# Shaping a nanobody against a BrnT family toxin

The target is a bacterial BrnT family toxin: MHWTWDPAKAEANRQKHGVSFPLAALVFEDPLHLSVPDPHLDSDRWRTIGLVGPVHLFVVHTGPEDAAPGEPVGRIISARRATAHERRAYEAGTL

The starting nanobody, numbered sequentially like the target: EVQLVESGGGLVQPGGSLRLSCAASGFTLGDNDMSWVRQAPGKGLEWVAVIRGKSGTIDYVDSVKGRFTISRDNAKKSLYLQMNSLRAEDTAVYYCARRIYYGSSGYATGYVRGQGTLVTVSS

A model of the two together, with the target as the first chain:
């Protein structure tokens, strides 16, 4: 899968949360990552939690969407470390 | 109702072998991505192995590659983990897990697991 983002938003997110978007994209390599729809008014967003190294990340994104031809494309919107409640949900297997 | 029941754990010496079983009911085993995950004492969950639904594609965490083998028997509704060359760091409660997807979206929103089976590797 292929990830895109707005470079200005990526830099703002890194300054605010200490998480780069290239790092956030690695959450999708966690075979146990979990995704649910974001309750924001724009219903095409998802919330994903996954493990990158020793750290659980919480990522808001769109896609990835299948595109023919080509590989699925997604867009990273924001990323931060997961809260304690979110880590417990990840380990329980229910968001 | 979906149920997963793990068995086959026990006490074993380093270098030994165990075969874990997971009895599955309430769903079609061969159509679902199935995983083994483990939790060592005082540690978080670690996935160990996956066998993907109909494709049958298999993957392992690096620390168990070449030592552990995941398999399934769809007719017996069972998932297995053959564990060879066991090490002290393999000590954990082992769970089998079925991924839950959000509608038809392809996004995994959760997983179901059983109560687990304890594996202790100690000399």
């Amino acid at each position: 899968m292929h990830w895109t983002w707005d470079p200005a938003k990526a830099e703002a997110n890194r300054q605010k949360h200490g998480v780069s978007f290239p790092l956030a994209a690695l959450v999708f390599e966690d075979p146990l990552h979990l995704s649910v729809p974001d309750p924001h008014l724009d219903s095409d967003r998802w919330r994903t939690i996954g493990l990158v190294g020793p750290v659980h990340l919480f990522v808001v994104h769109t896609g990835p969407e299948d595109a023919a031809p080509g590989e699925p494309v997604g867009r990273i919107i924001s990323a931060r470390r997961a809260t304690a409640h979110e880590r417990r949900a990840y380990e329980a297997g229910t968001l | 109702e979906v149920q997963l029941v793990e068995s086959g754990g026990g006490l074993v010496q380093p270098g030994g072998s165990l075969r874990l079983s997971c009895a599955a009911s309430g769903f079609t085993l061969g159509d679902n991505d199935m995983s083994w995950v483990r939790q060592a004492p005082g540690k978080g969950l670690e996935w160990v192995a996956v066998i993907r639904g109909k494709s049958g594609t298999i993957d392992y965490v690096d620390s168990v590659k070449g030592r552990f083998t995941i398999s399934r028997d769809n007719a017996k509704k069972s998932l297995y983990l053959q564990m060879n060359s066991l090490r002290a760091e393999d000590t954990a409660v082992y769970y089998c897990a079925r991924r839950i997807y959000y509608g038809s979206s392809g996004y995994a929103t959760g997983y179901v697991r059983g109560q687990g089976t304890l594996v202790t590797v100690s000399s």

Every structure and change in binding described here is computed, not measured.

## The CDR3 loop

The binder's Tyr102 rests on target Pro37 and Trp46, while its Tyr107 contacts target Ser35, Trp46, Gly63 and Pro64. Would phenylalanine in place of Tyr102 and aspartate in place of Tyr107 give a firmer hold?

No, the predicted hold is weaker, and no reliable pose emerges. Losing the ring at 107 may be the cost, but the mutations are not separated. The starting nanobody remains the template, the best design so far, on which the next is built.

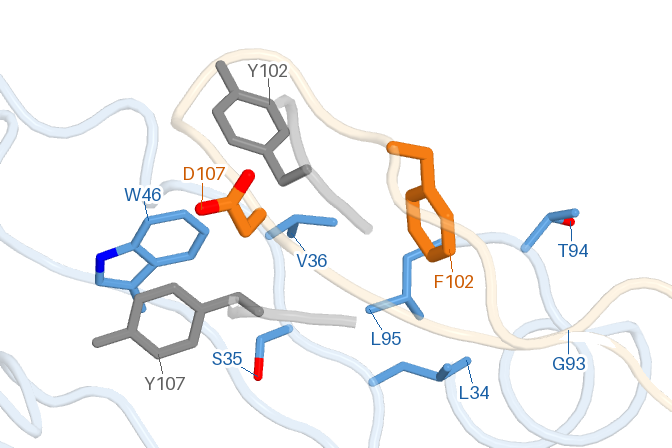
Binder Asp107 and Phe102 overlaid on the template's pose near target Ser35 and Trp46, with old side chains gray, new ones orange and target residues blue. Throughout, dashed lines are the polar contacts of just the one model drawn; the text follows the consensus of the predictions, so the two can differ.

Binder Thr109 hydrogen-bonds to the backbone of target Ser35. Is aspartate in its place a favourable change?

No, it is predicted to be unfavourable, and the pose is uncertain. A charge may be hard to bury against that backbone.

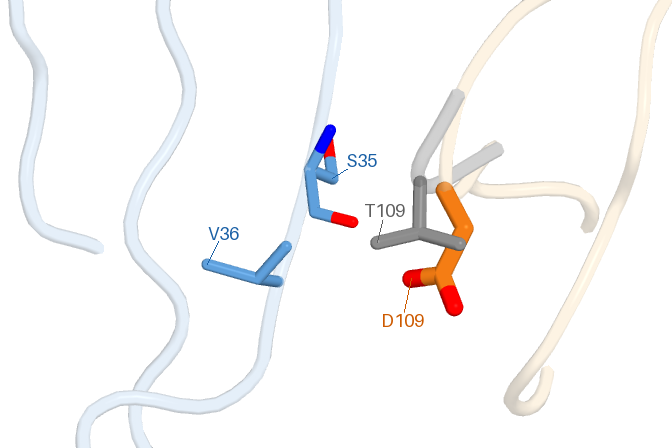
Aspartate in place of binder Thr109, beside target Ser35 and Val36.

Binder Tyr111 hydrogen-bonds to the target backbone at Tyr90, Glu91 and Gly93, while Asn32, in CDR1, has no steady partner. Should serine in place of both Asn32 and Thr109, with phenylalanine in place of both Tyr102 and Tyr111, raise or lower affinity?

They are expected to lower it. Without a dependable pose, the missing hydroxyl at 111 is only one suspect.

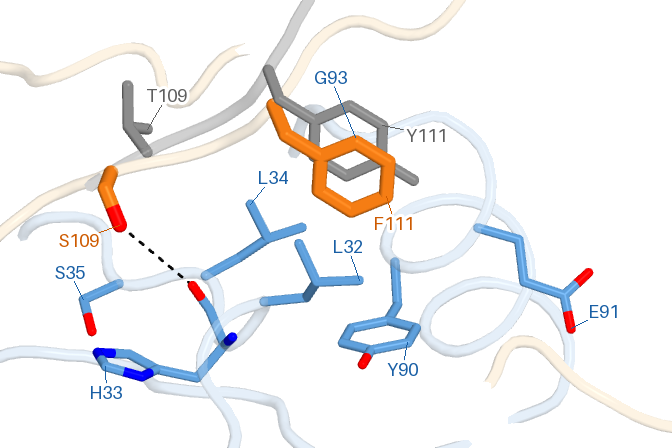
Binder Phe111 and Ser109, near target Ser35, Tyr90 and Glu91.

Binder Arg99 hydrogen-bonds to the backbone of target Pro31 and His33 and leans on target Leu32. With lysine in place of Arg99 and asparagine in place of Thr109, would the binder grip more tightly?

Yes, the modelled grip is tighter, and this becomes the template. Lys99 keeps the His33 bond, while Asn109 lies against target Leu34 and Ser35, bonding to the latter's backbone and side chain. Binder Val50 now meets target Pro31, and binder Tyr102 leaves its partners. The neutral amide plausibly suits this polar strand edge, though either mutation could contribute.

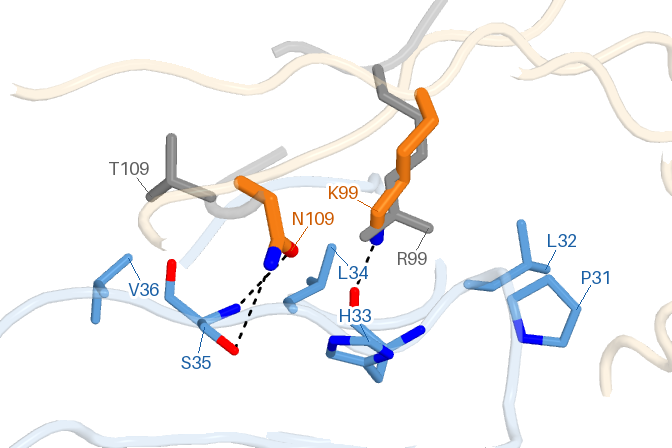
Binder Asn109 and Lys99, along target Pro31 to Val36.

Binder Ser105 touches target Trp46, and binder Tyr111 now also covers target Leu32 and Leu34. Is it favourable to put glutamate in place of Lys99, lysine in place of Ser105, phenylalanine in place of Asn109 and glutamine in place of Tyr111?

No, predicted binding is far worse, with no credible pose. One likely problem is that glutamate cannot donate hydrogen bonds to backbone carbonyls as lysine can.

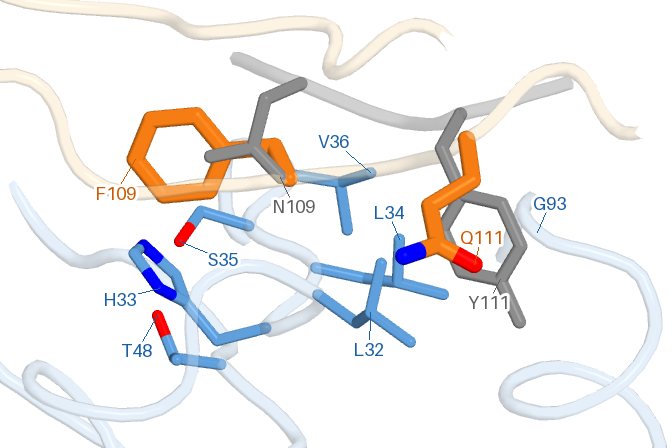
Binder Phe109 and Gln111 overlaid on the template's pose, near target Leu32, Leu34 and Ser35.

In this template, Tyr107 lies against target Trp46 and Pro64 and bonds to the proline's backbone. Would arginine in place of Tyr107 enhance or reduce affinity?

A large reduction is expected. The binder cannot be placed reliably, so we can only infer that the ring's packing matters in this template.

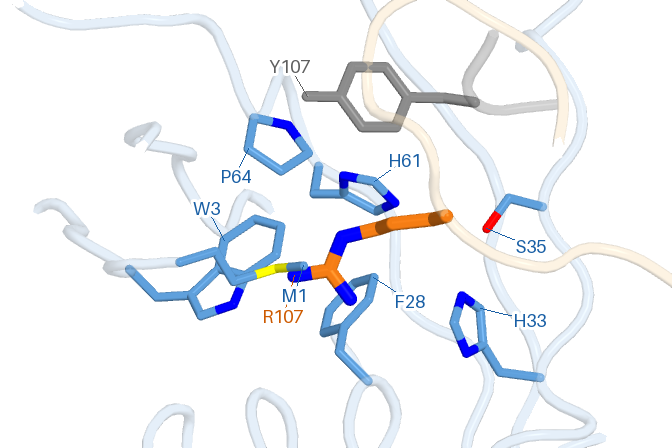
Binder Arg107 overlaid on the template's pose, near target His61 and Pro64.

Take again the binder residues facing target Trp46 and the leucines. Would histidine in place of Ser105 and alanine in place of Tyr111 hold the target more firmly?

No, far less firmly in the prediction, which settles on no clear pose. Alanine probably leaves the leucines uncovered, though histidine may share the blame.

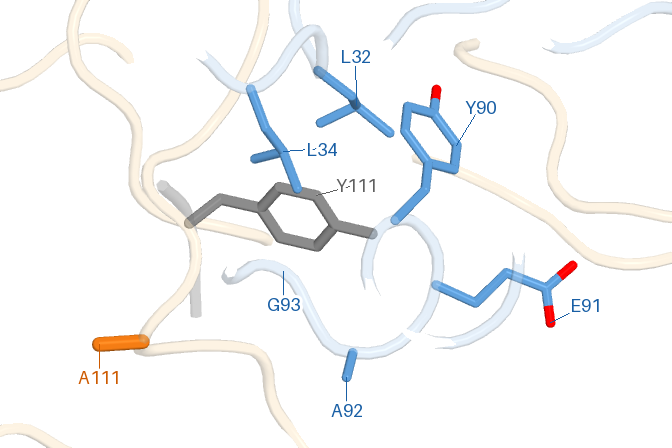
Binder Ala111 overlaid on the template's pose, near target Leu32, Leu34 and Glu91.

Is tryptophan in place of binder Tyr111, over those leucines and beside target Tyr90 and Glu91, a favourable change?

Yes, it is predicted to be, and it joins the template. Trp111 gives up the bonds to target Tyr90 and Glu91, but bonds to the Leu32 backbone, presses against Glu91 and keeps the leucine and Gly93 contacts. A broad ring bearing a hydrogen-bond donor seems to suit this site.

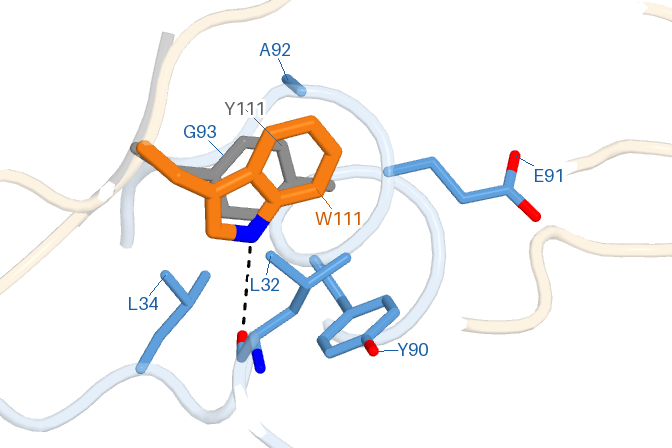
Tryptophan in place of binder Tyr111, among target Leu32, Leu34 and Glu91.

Binder Lys99 now bonds to the backbone of both target Pro31 and His33. Should arginine in its place raise or lower affinity?

The expectation is lower affinity, so lysine stays. Arginine keeps those bonds and adds contact with target Leu32, but binder Ala108 loses touch with target Trp46. Perhaps the bulkier group shifts the loop.

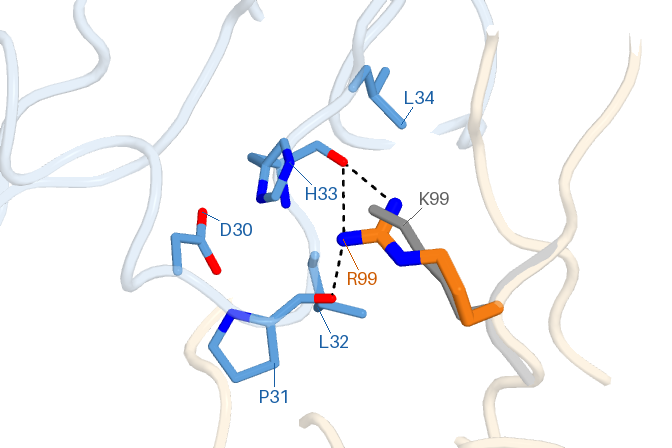
Arginine in place of binder Lys99, beside target Pro31, Leu32 and His33.

## The target's Pro31–Leu32 loop and adjoining strand

Binder Val50 sits on target Pro31, and binder Ala97 grazes target Leu32. Would the hold be firmer with methionine in place of Val50, serine in place of Ala97, phenylalanine in place of Tyr107 and proline in place of Trp111?

No, the computed hold is far weaker, and the pose is unresolved. Proline is a plausible cause, having neither an aromatic ring nor a backbone NH to offer target Gly93, but it is not tested alone.

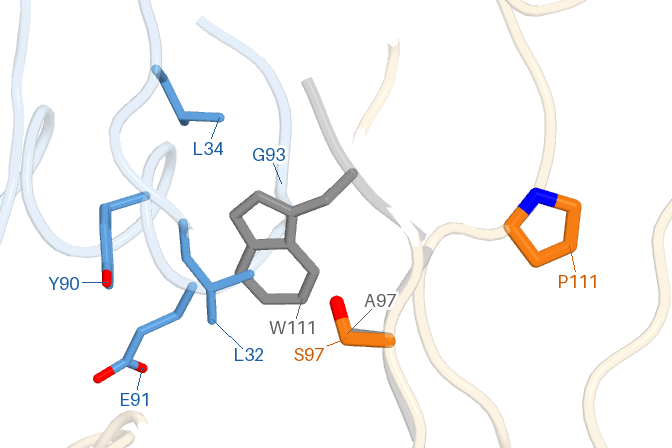
Binder Pro111 and Ser97 overlaid on the template's pose, near target Leu32 and Gly93.

The binder's own Ser35 skims target Pro31 and Leu32, and its Gly110 skims target Leu34 and Gly93. Does binding benefit from tyrosine in place of Ser35, histidine in place of Asn109 and serine in place of both Ala108 and Gly110?

No, the prediction is strongly unfavourable. Every mutation adds bulk, so crowding is possible, but there is no trustworthy pose to show it.

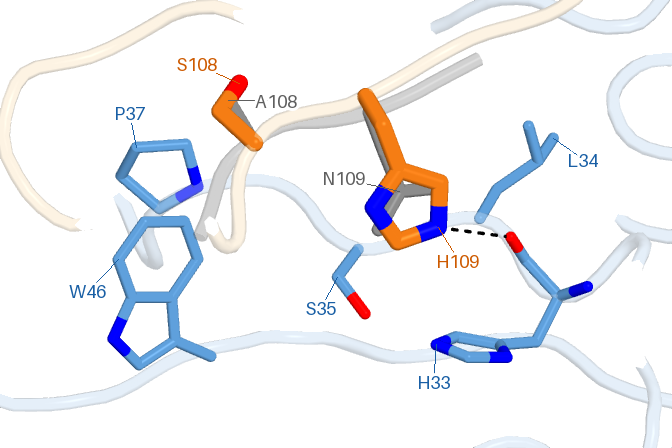
Binder His109 and Ser108, near target Leu34, Ser35 and Trp46.

Would valine in place of binder Ser35, at the fringe of target Pro31 and Leu32, enhance or reduce affinity?

It is expected to enhance it, and is carried forward. Val35 nestles against target Leu32, probably a better partner for a small hydrophobic group than for a hydroxyl. Binder Leu45 gains a backbone hydrogen bond to target Glu91, while binder Trp111 loses target Leu34.

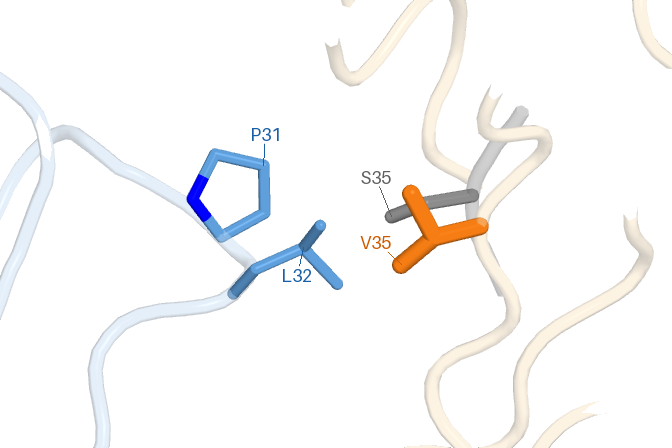
Valine in place of binder Ser35, beside target Pro31 and Leu32.

## Around the target's Trp46 and Gly93

Binder Ala108 touches target Trp46. With valine in its place, would the binder cling more firmly?

No, less firmly by prediction. Valine keeps that contact and adds target Pro37, so the contacts do not explain the loss.

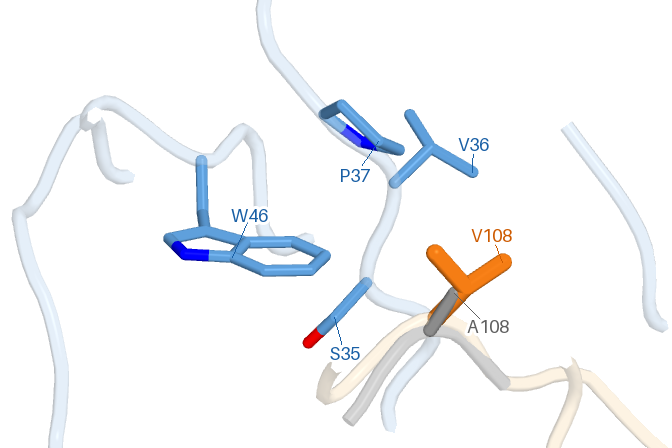
Valine in place of binder Ala108, beside target Pro37 and Trp46.

Binder Tyr107 now contacts target Ser35, Trp46, His61 and Pro64, and binder Trp111 contacts target Leu32, Glu91 and Gly93. Is arginine in place of Tyr107, with tyrosine in place of Trp111, favourable?

Yes, the pair is predicted to help, and both enter the template. Arg107 lies on target Trp46 and forms a salt bridge with target Glu65. Tyr111 recovers its earlier contacts, binder Arg113 bonds to the target's Glu91 backbone, and binder Ala108 leaves Trp46.

The salt bridge may contribute. Yet this design differs from the earlier, much poorer Arg107 design only by binder Val35, which suggests that arginine pays off once the interface is anchored elsewhere.

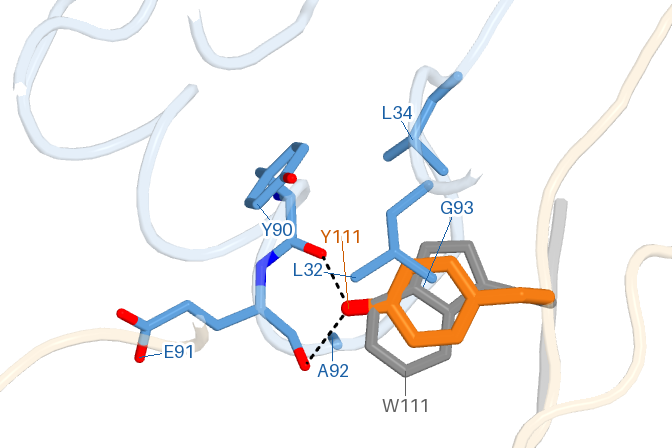
Tyrosine in place of binder Trp111, among target Leu32, Tyr90 and Glu91.

Binder Tyr102 only brushes target Ser35, Val36 and Thr94, as binder Gly110 does target Leu34 and Gly93. Should leucine in place of Tyr102 and isoleucine in place of Gly110 raise or lower affinity?

They are expected to lower it. Leu102 finds no steady partner, although Ile110 reaches target Thr94 and Ala108 regains target Trp46. The loop may need glycine's backbone freedom, but that is not isolated here.

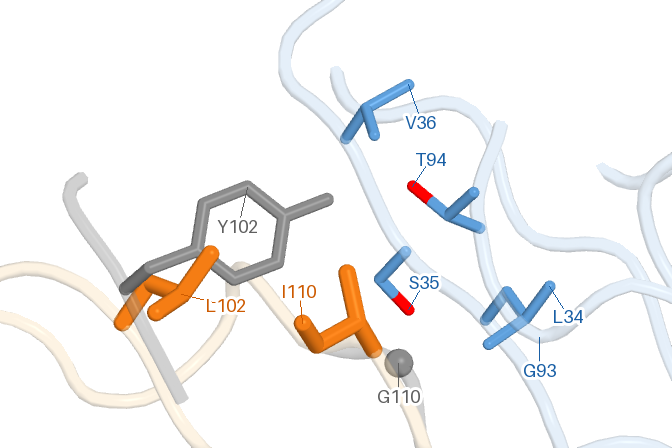
Binder Ile110 and Leu102, near target Leu34, Val36 and Thr94.

Binder Val50 still meets target Pro31, and binder Arg107 pairs with target Glu65. Would leucine in place of Val50 and asparagine in place of Arg107 tighten the grip?

No, the modelled grip loosens. Leu50 keeps target Pro31, while Asn107 touches target Trp46 and bonds to the Pro64 backbone. Binder Ala108 and Asn109 gain contacts with target Trp46 and His33 respectively, but the lost salt bridge may outweigh these.

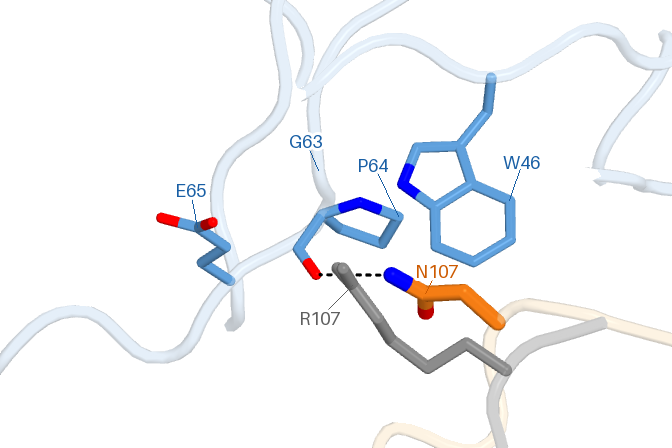
Asparagine in place of binder Arg107, near target Trp46, Pro64 and Glu65.

## CDR1 and the rim of the interface

Binder Val35 rests on target Pro31 and Leu32, Tyr102 remains peripheral, and binder Asn32 and Ile100 lack steady contacts. Is it favourable to put serine in place of Asn32, isoleucine in place of Val35, tyrosine in place of Ile100 and phenylalanine in place of Tyr102?

Yes, predicted binding improves, and all are kept. Ile35 covers the same target residues, Tyr100 grazes target Gly93 and Thr94, Phe102 skims target Val36, and Ser32 has no steady partner. Binder Ala108 returns to target Trp46. Fuller hydrophobic packing by isoleucine is plausible, but no single mutation can take the credit.

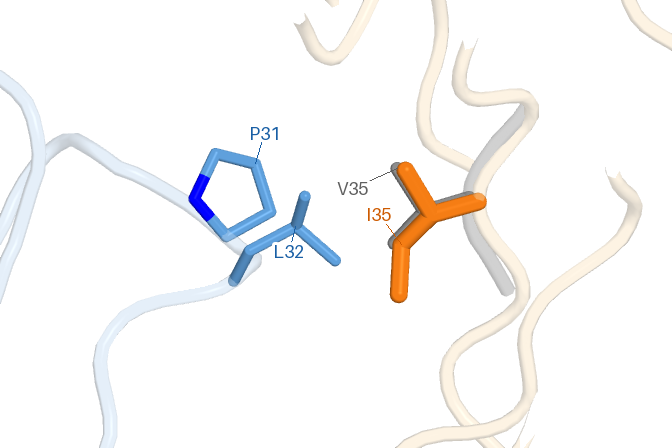
Isoleucine in place of binder Val35, beside target Pro31 and Leu32.

## The whole interface

That design is the best overall, with a confidently modelled interface and far better predicted binding than the start: EVQLVESGGGLVQPGGSLRLSCAASGFTLGDSDMIWVRQAPGKGLEWVAVIRGKSGTIDYVDSVKGRFTISRDNAKKSLYLQMNSLRAEDTAVYYCARKYYFGSSGRANGYVRGQGTLVTVSS

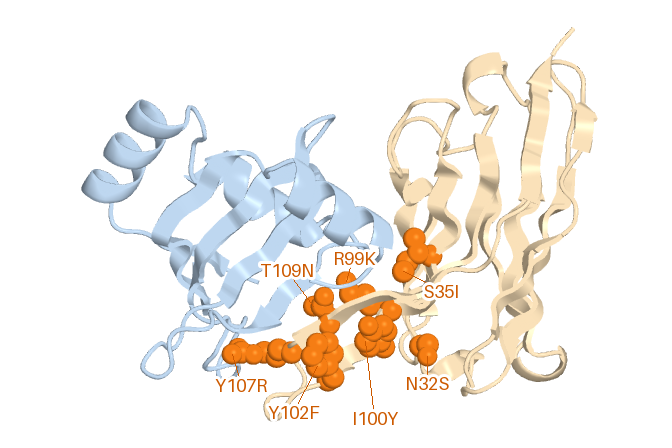
The final complex, with the target pale blue, the binder pale orange and side chains that differ from the start as orange spheres.

The predictions favour a hydrophobic cradle for target Pro31 and Leu32, built from binder Val37, Trp47, Val50 and a branched residue, valine or isoleucine, at 35. Along the target backbone from Pro31 to Ser35 they favour hydrogen bonding, with lysine over arginine at binder 99 and asparagine at 109. Binder 111 does best with tyrosine or tryptophan, which both pack and donate a hydrogen bond. At binder 107, tyrosine covers target Trp46, while arginine can also reach target Glu65 but succeeds only in designs with a hydrophobic residue at binder 35.

The predictions disfavour aspartate at binder 109 and valine at 108. Less certainly, since these mutations come in groups, they also argue against an acid at 99, replacing Gly110 and removing the aromatic ring at 111.